Mutating a minibinder against an IDEAL domain-containing protein from Bacillaceae

Target sequence: MHQHHYFIVTNTFQHVVDCFCPDGDHSDVLEIKKEAFIEVTNDKKFLFDTGWYILVILNRHWHFYMALEDLEKYFTQGYLASLVDIELKINHLKFQIDQSLGKGDESSFLQSSKCLKESSELKLRLEHFLHQMEIESQFL

Starting binder sequence: SEAEEEKMLAERRKKLLQALKDNGIDKPNQEAVDRLLNFIRKVQKKRGGKYSKEEVEELMNIGMDVVVEKQKREQQ

Modelled complex:
Amino acid sequence: MHQHHYFIVTNTFQHVVDCFCPDGDHSDVLEIKKEAFIEVTNDKKFLFDTGWYILVILNRHWHFYMALEDLEKYFTQGYLASLVDIELKINHLKFQIDQSLGKGDESSFLQSSKCLKESSELKLRLEHFLHQMEIESQFL
Amino acid sequence: SEAEEEKMLAERRKKLLQALKDNGIDKPNQEAVDRLLNFIRKVQKKRGGKYSKEEVEELMNIGMDVVVEKQKREQQ
């Protein structure tokens, strides 16, 4: 209970940020860029006509409420990855590379190697971010 | 040249076998070693602008890491 969850953005996407303004509907489009960091907090609110929202923090700076339905959609589409998600993908890619070597399949080897390099870079960036978050929590 | 290619292939084999030894692999799977080296040889021969020397070396390093990791799992 209460630990925030951290993710790295794997591909740039656009998110419509809902305005909770009583006077009008002011929705903004936010471009969430590849390699950005998303922190999902424990701060939830329910809006009667729209459902559950959760407070997220983009790159440790921008705070906004995201509909849980949208968050789930982004996970399903693969735009957000936890460290575990990235590690599972790397293991899968290593399995694919091994199969490609056994079959002599150059195209699969090259594609899987490209994906592995990209995923490894994302893993290092997220690991560095998580390490910095841990250090800062120790020093308050 | 073909002589330079054979020297490079022999050097890559030595490096891979050493990496396996450094990772505690007592009886390396020679078929897996041969498959990687032959595959890198094929990729290198497609030198008509598709792959630089640096790209081939990166592919060799990726393949070598995969081969070593698989044999470590099989030995445990």
């Amino acid at each position: 209970m209460h630990q925030h969850h951290y993710f790295i953005v794997t591909n740039t996407f656009q998110h419509v940020v809902d305005c909770f303004c009583p006077d009008g509907d002011h929705s903004d489009v936010l471009e969430i860029k590849k390699e950005a960091f998303i922190e999902v907090t424990n701060d939830k609110k329910f809006l009667f006509d729209t459902g559950w929202y959760i407070l997220v923090i983009l790159n440790r700076h921008w705070h906004f409420y995201m509909a849980l339905e949208d968050l789930e959609k982004y996970f399903t589409q693969g735009y957000l990855a936890s460290l575990v998600d990235i590690e599972l993908k790397i293991n899968h890619l290593k399995f694919q590379i091994d199969q490609s070597l056994g079959k002599g399949d150059e195209s699969s080897f090259l594609q899987s190697s490209k994906c592995l390099k990209e995923s490894s870079e994302l893993k290092l960036r997220l690991e560095h971010f998580l390490h910095q978050m841990e250090i800062e929590s120790q020093f308050l | 040249s073909e002589a330079e290619e054979e020297k490079m292939l022999a050097e890559r084999r030595k490096k891979l076998l050493q990496a396996l030894k450094d990772n505690g692999i007592d009886k390396p799977n020679q078929e897996a070693v041969d498959r990687l080296l032959n595959f890198i040889r094929k990729v290198q021969k497609k030198r008509g602008g598709k792959y630089s020397k640096e790209e081939v070396e990166e592919l060799m390093n990726i393949g070598m890491d995969v081969v070593v990791e698989k044999q470590k799992r099989e030995q445990q």

All structures and binding changes here are computational predictions, and none has been measured.

Mutant 1. K45R replaces Lys45, which lies in the binder's second helix and has no lasting contact with the target. The binder bearing K45R is predicted to perform like the starting design, which is kept. Arg45 makes no lasting contact either, so exchanging one positive side chain for another probably leaves the interface undisturbed.

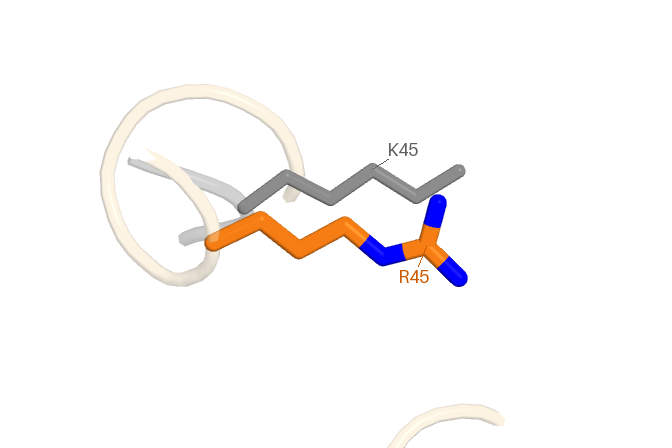
Close-up of K45R, with the old side chain in gray and the new one in orange; target residues, blue in these close-ups, are too distant to be drawn here. Dashes in these pictures mark polar contacts in a single prediction; the description keeps to bonds found in a majority of the models.

Mutant 2. Y51S changes a binder loop residue whose ring rests against the target's Leu110. Complex formation is predicted to be about the same, and Tyr51 stays. The short serine loses touch with the target, which suggests that this hydrophobic contact contributes little.

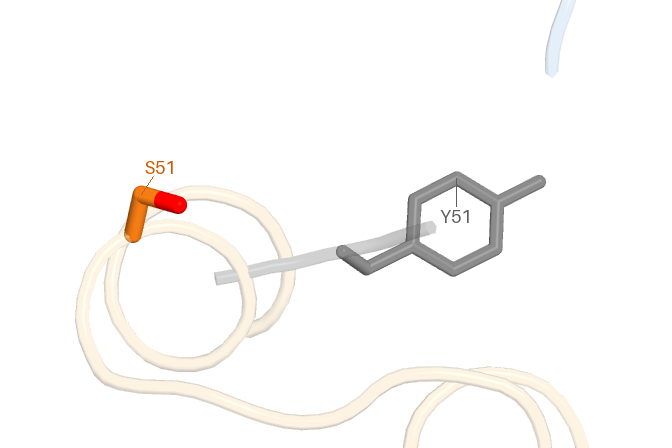
Close-up of Y51S, with the old binder laid onto the new pose and no target residue near enough to be drawn.

Mutant 3. F39Y adds a hydroxyl to Phe39, a second-helix residue that lies against the target's Leu101, Gly104, Asp105, Glu106 and Phe109. When F39Y is introduced, predicted binding declines, so it is dropped. Tyr39 forms hydrogen bonds to the target backbone at Ser100, Gly104 and Asp105, but no longer meets Phe109. Accommodating the longer, more polar side chain may cost more than those bonds return.

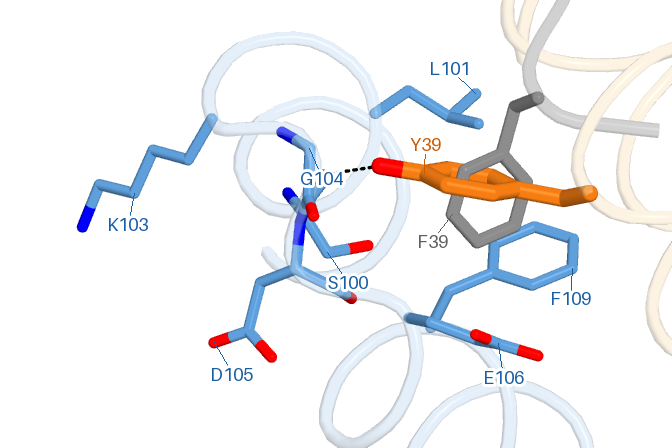
Close-up of F39Y with the target's Ser100, Leu101, Gly104, Asp105, Glu106 and Phe109.

Mutant 4. V33I+V43I+R47E alters the binder's second helix, where Val43 touches the target's Glu106, while Val33 and Arg47 have no steady partner on the target. Judged against the starting design, this mutant's predicted hold is firmer, and it becomes the best design so far, carrying all three mutations forward. Ile43 keeps Glu106 and also reaches Phe109, whereas Ile33 and Glu47 stay out of the interface. The added hydrophobic contact is a plausible cause, but the mutations came together and none can be given the credit.

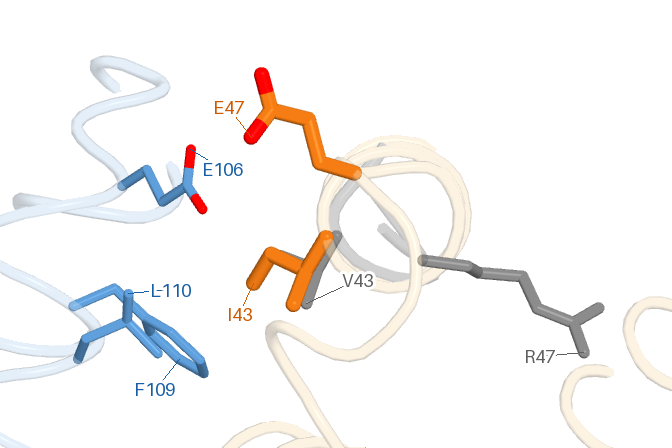
Close-up of V43I and R47E with the target's Glu106, Phe109 and Leu110.

Mutant 5. F39H puts a smaller, polar ring in place of the binder's Phe39, which contacts the target's Leu101, Phe109 and the Gly104 to Glu106 stretch. With F39H, the target is expected to be held about equally tightly, so it is not adopted. His39 gives up Phe109 but hydrogen-bonds to the backbone of the target's Ser100. Nearby, the binder's Arg35, Ile40 and Lys42 pick up Gly102, Phe109 and Glu106 respectively, while Ile43 loses Glu106. These exchanges appear to balance.

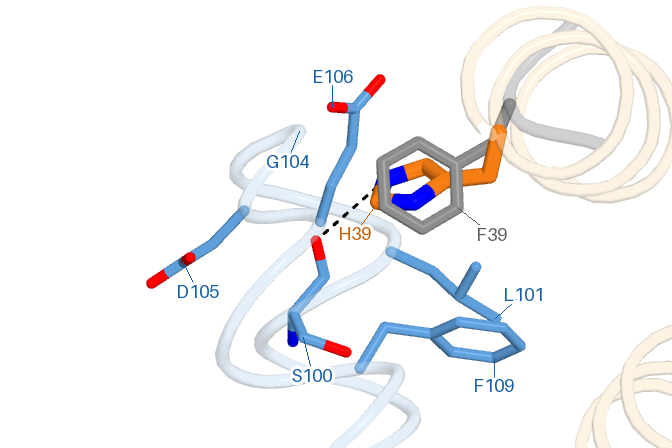
Close-up of F39H with the target's Ser100, Leu101, Gly104, Asp105, Glu106 and Phe109.

Mutant 6. L36R+F39Y+Y51Q changes the binder's Leu36, which sits against the target's Leu101, Phe39, which spans Leu101 to Phe109, and Tyr51, which touches Leu110. The combination is a large predicted loss for binding and is discarded. No reliable bound arrangement emerges, so the new contacts cannot be read. F39Y was already unfavorable alone, and a charged arginine beside Leu101 could add to the damage, though its share is unknown.

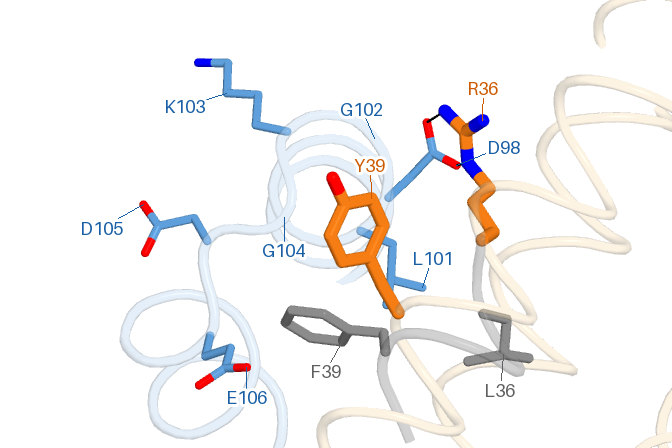
Close-up of L36R and F39Y with the target's Asp98 and Leu101 through Glu106.

Mutant 7. K46G removes the side chain of Lys46, in the binder's second helix, which forms a salt bridge with the target's Glu106. The binder bearing K46G is predicted to match the best design so far, and the lysine is retained. Gly46 has no steady contact with the target. The bridge therefore seems dispensable, as charge pairs often are when water competes for both partners.

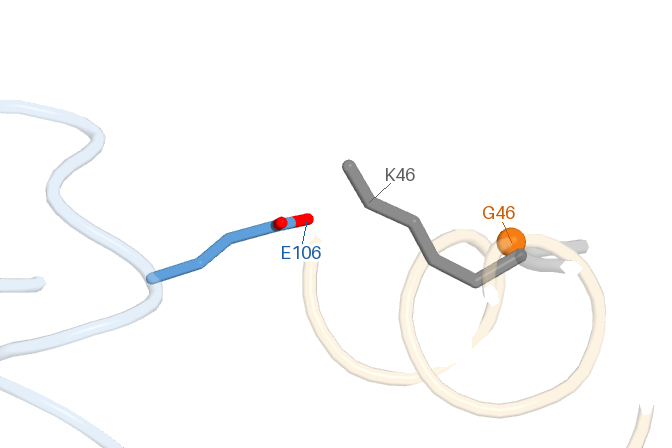
Close-up of K46G with the target's Glu106.

Mutant 8. R35Y+E58T+E69Q replaces the binder's Arg35, which grazes the target's Leu101 and Gly102, along with Glu58 and Glu69 in the third helix, which form salt bridges to the target's Lys117 and Lys94 respectively. The predicted consequence for complex formation is a large loss, and the mutant is rejected. Tyr35 lies against Leu101 and Gly102 and hydrogen-bonds to the backbone of Leu101 and Gly104. Thr58 loses Lys117, and Gln69 keeps a hydrogen bond to Lys94, which now pairs with the binder's Asp65. Removing negative charges that face target lysines may outweigh the new contacts, but the tyrosine cannot be cleared of blame.

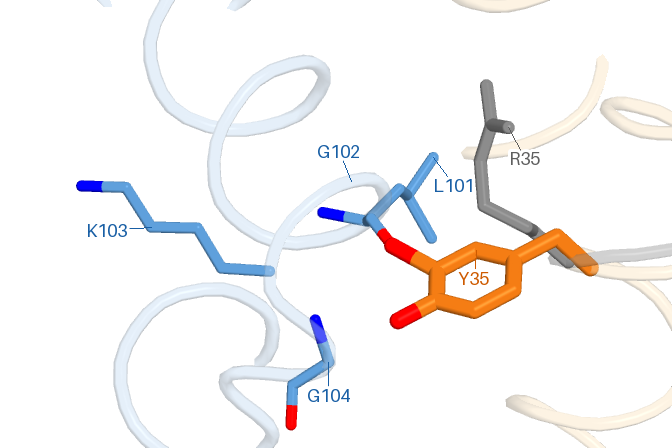
Close-up of R35Y with the target's Leu101, Gly102, Lys103 and Gly104.

Mutant 9. G63S adds a side chain at Gly63, in the binder's third helix, which only brushes the target's Leu101 and Phe109. When G63S is introduced, modelled binding declines, so the glycine stays. Ser63 presses against Phe109, and the binder's Ile40 and Ile43 gain contacts with Phe109 and Leu110 respectively. More contact need not mean a better fit: the hydroxyl may crowd a tight, hydrophobic spot that offers it no hydrogen-bond partner.

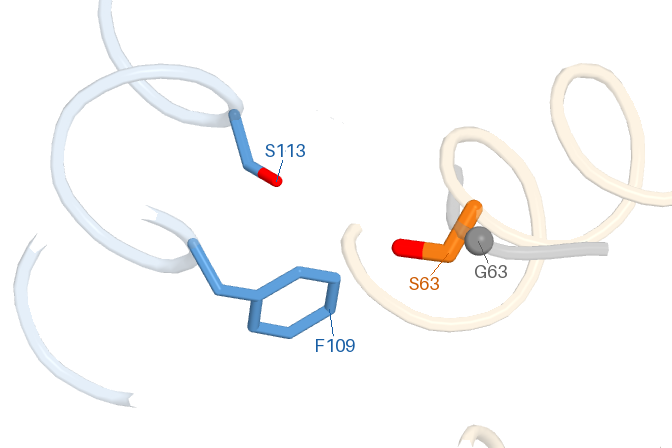
Close-up of G63S with the target's Phe109 and Ser113.

Mutant 10. K46L+E69P+K70I replaces the binder residues that form salt bridges with the target's Glu106, Lys94 and Asp98, in that order. Judged against the best design so far, this mutant's predicted hold is far looser, and it is set aside. The complex cannot be modelled with confidence. Since Lys46 tolerated glycine, suspicion falls mainly on the third helix, where the charge pairs vanish and proline could disrupt the helical backbone.

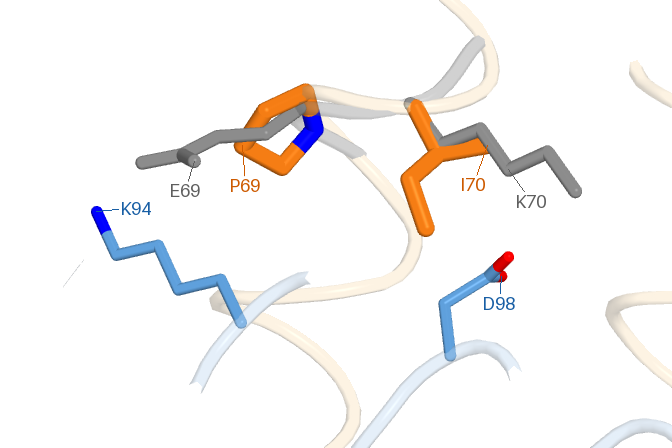
Close-up of E69P and K70I with the target's Lys94 and Asp98, the mutant laid onto the earlier design's pose.

Mutant 11. F39I+K46R+I62N changes the binder's Phe39, with its broad contact from Leu101 to Phe109 on the target, Lys46, paired with Glu106, and Ile62, which touches Ser113 from the third helix. Should these mutations be adopted, the target is expected to be held about as tightly as before, so they are left out. Ile39 keeps all of the ring's partners except Asp105, Arg46 preserves the salt bridge, and Asn62 shifts to the target's Leu116. The binder's Leu36 and Ile40 also reach Phe109. Position 39 apparently works without a ring, although a gain from one mutation could be masking a loss from another.

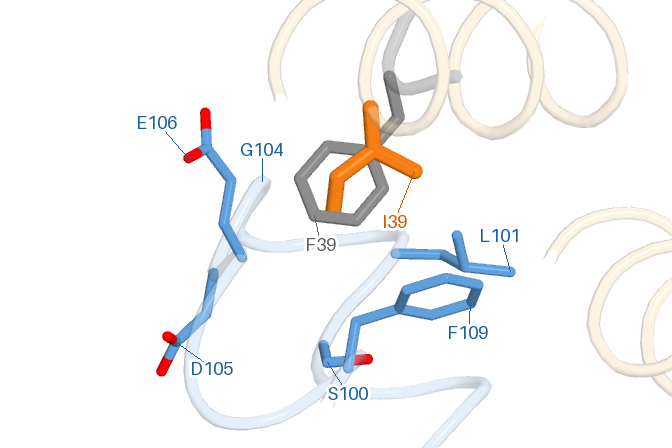
Close-up of F39I with the target's Leu101, Gly104, Asp105, Glu106 and Phe109.

Mutant 12. K70N replaces Lys70, in the binder's third helix, which forms a salt bridge with the target's Asp98. K70N is a predicted loss for binding and is not kept. Asn70 still hydrogen-bonds to Asp98, but the binder's Val66 and Glu69 no longer lie snugly against the target's Lys94. A short, neutral amide seems a poor substitute for lysine's charge and reach, and the neighboring contacts loosen with it.

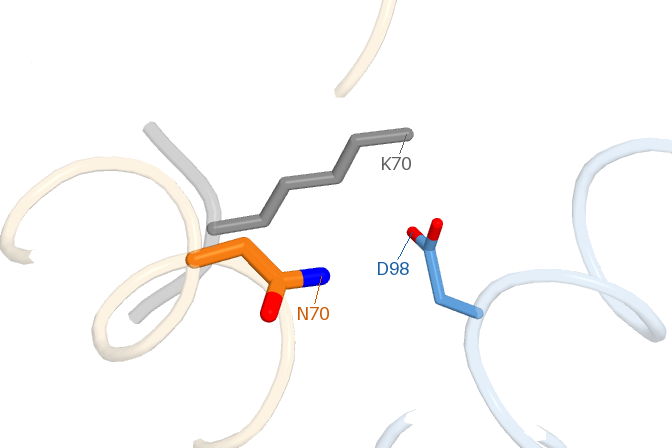
Close-up of K70N with the target's Asp98.

Mutant 13. I43A trims the binder's Ile43, which contacts the target's Glu106 and Phe109. The binder bearing I43A is predicted to underperform the best design so far, and the isoleucine remains. Ala43 only skims Glu106 and Leu110, and the binder's Leu59 also loses Phe109. Its Arg35 gains hydrogen bonds to the backbone of Leu101 and Gly102, but these apparently cannot make up for the missing hydrophobic bulk.

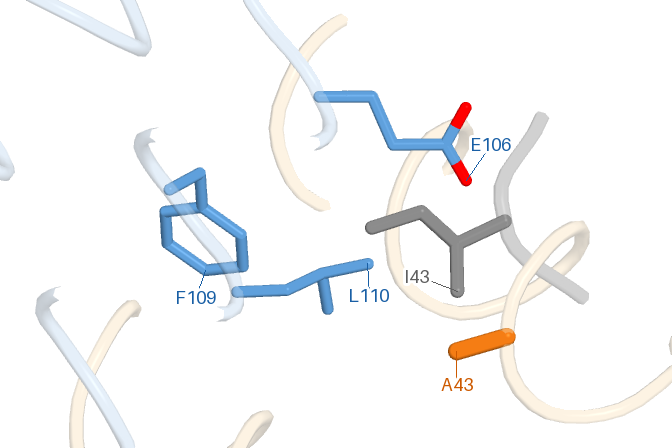
Close-up of I43A with the target's Glu106, Phe109 and Leu110.

Mutant 14. I43L exchanges the same isoleucine, next to the target's Glu106 and Phe109, for its isomer. The computed consequence for complex formation is essentially no difference, and Ile43 is kept. Leu43 touches Glu106 but not Phe109. Taken with the alanine result, this suggests that filling the space matters more than a direct contact with Phe109.

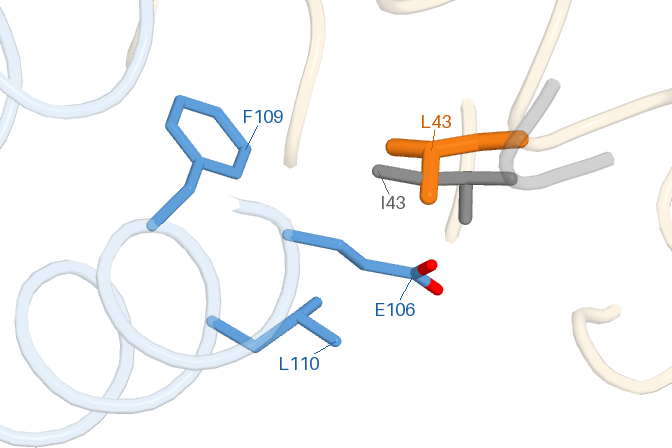
Close-up of I43L with the target's Glu106, Phe109 and Leu110.

Mutant 15. V66G removes the side chain of Val66, in the binder's third helix, which nestles among the target's Lys94, Ile97 and Asp98. When V66G is introduced, predicted binding declines sharply, and the mutation is dropped. No dependable bound structure is obtained. Valine probably anchors this end of the interface against Ile97 and the carbon chain of Lys94, and glycine may both leave a cavity and weaken the helix.

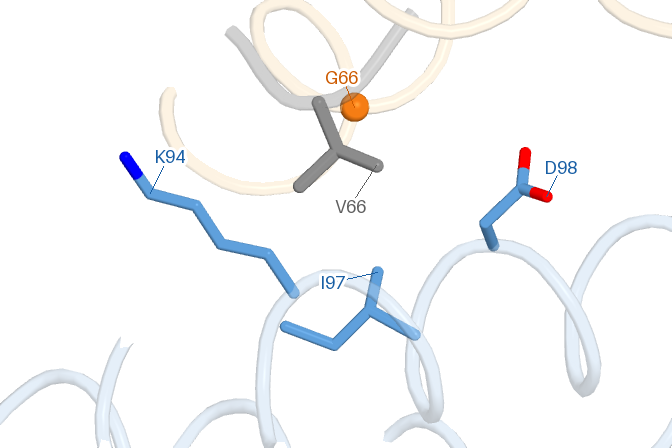
Close-up of V66G with the target's Lys94, Ile97 and Asp98.

Mutant 16. F39V places a small, branched side chain where the binder's Phe39 meets the target's Leu101, Gly104, Asp105, Glu106 and Phe109. Judged against the best design so far, the mutant's predicted hold is firmer, and it takes over that role. Val39 retains all of those partners but Asp105. The binder's Arg35 settles against Leu101, Ile40 meets Phe109, and Lys42 hydrogen-bonds to the backbone of the target's Gly104. A compact hydrophobic residue may let the helix seat better against the target's loop. That would fit tyrosine's decline and the even results with histidine and isoleucine, though isoleucine came with other mutations.

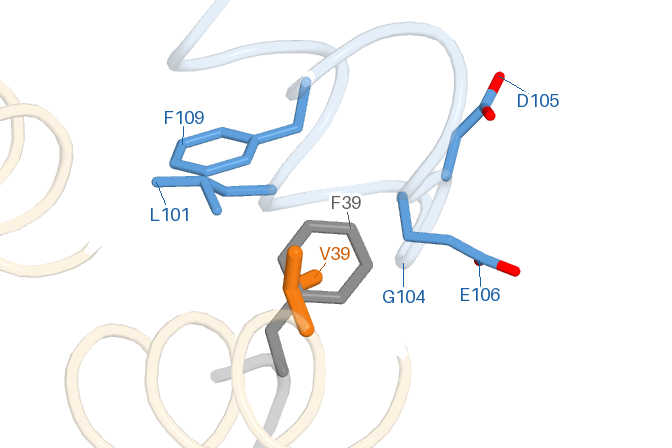
Close-up of F39V with the target's Leu101, Gly104, Asp105, Glu106 and Phe109.

Mutant 17. I25V shortens Ile25, a binder loop residue with no persistent target contact. With I25V, the target is expected to be held about equally tightly, so it is not carried forward. Val25 also stays off the interface, which probably explains why so little changes.

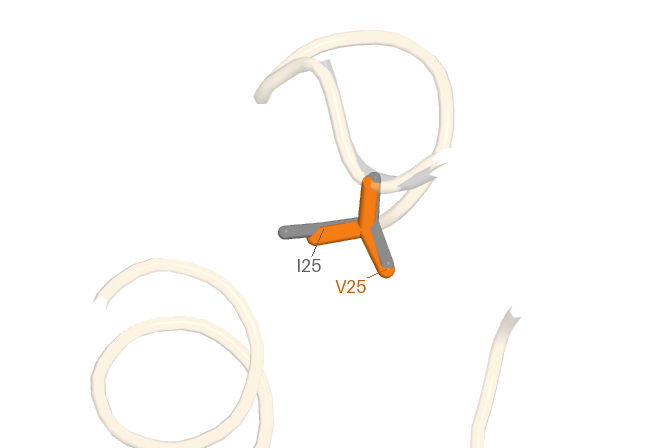
Close-up of I25V, with no target residue near enough to be drawn.

The best design overall is mutant 16, which carries V33I+F39V+V43I+R47E. It has a confidently modelled interface and is predicted to bind far better than the starting design.

Final binder sequence: SEAEEEKMLAERRKKLLQALKDNGIDKPNQEAIDRLLNVIRKIQKKEGGKYSKEEVEELMNIGMDVVVEKQKREQQ

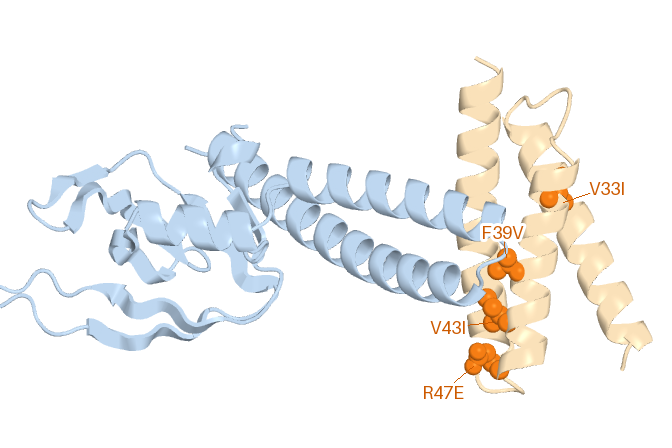
The whole final complex, with the target in pale blue, the binder in pale orange and the side chains that differ from the start as orange spheres.

Against this target, the predictions favor well-fitted hydrophobic side chains over the patch formed by its Leu101, Phe109 and Leu110, supplied here by the binder's Leu36, Val39, Ile40, Ile43 and Leu59. Size matters by position: compact valine does best at 39, isoleucine or leucine suits 43, and glycine is preferred to serine at 63.

Near the target's Ile97, the predictions favor keeping the binder's Val66, with Lys70 alongside to pair with the target's Asp98. The binder's Glu58 and Glu69, facing Lys117 and Lys94, also look worth keeping, although they were changed only in combinations. Binder positions 25, 45, 46 and 51 tolerated the single mutations tried.

The changes to avoid are tyrosine at 39, stripping the side chain at 43 or 66, a neutral amide at 70 and, probably, proline in the third helix. Extra hydrogen bonds to the target's backbone are no guarantee of progress, since several mutants gained them and still lost predicted binding.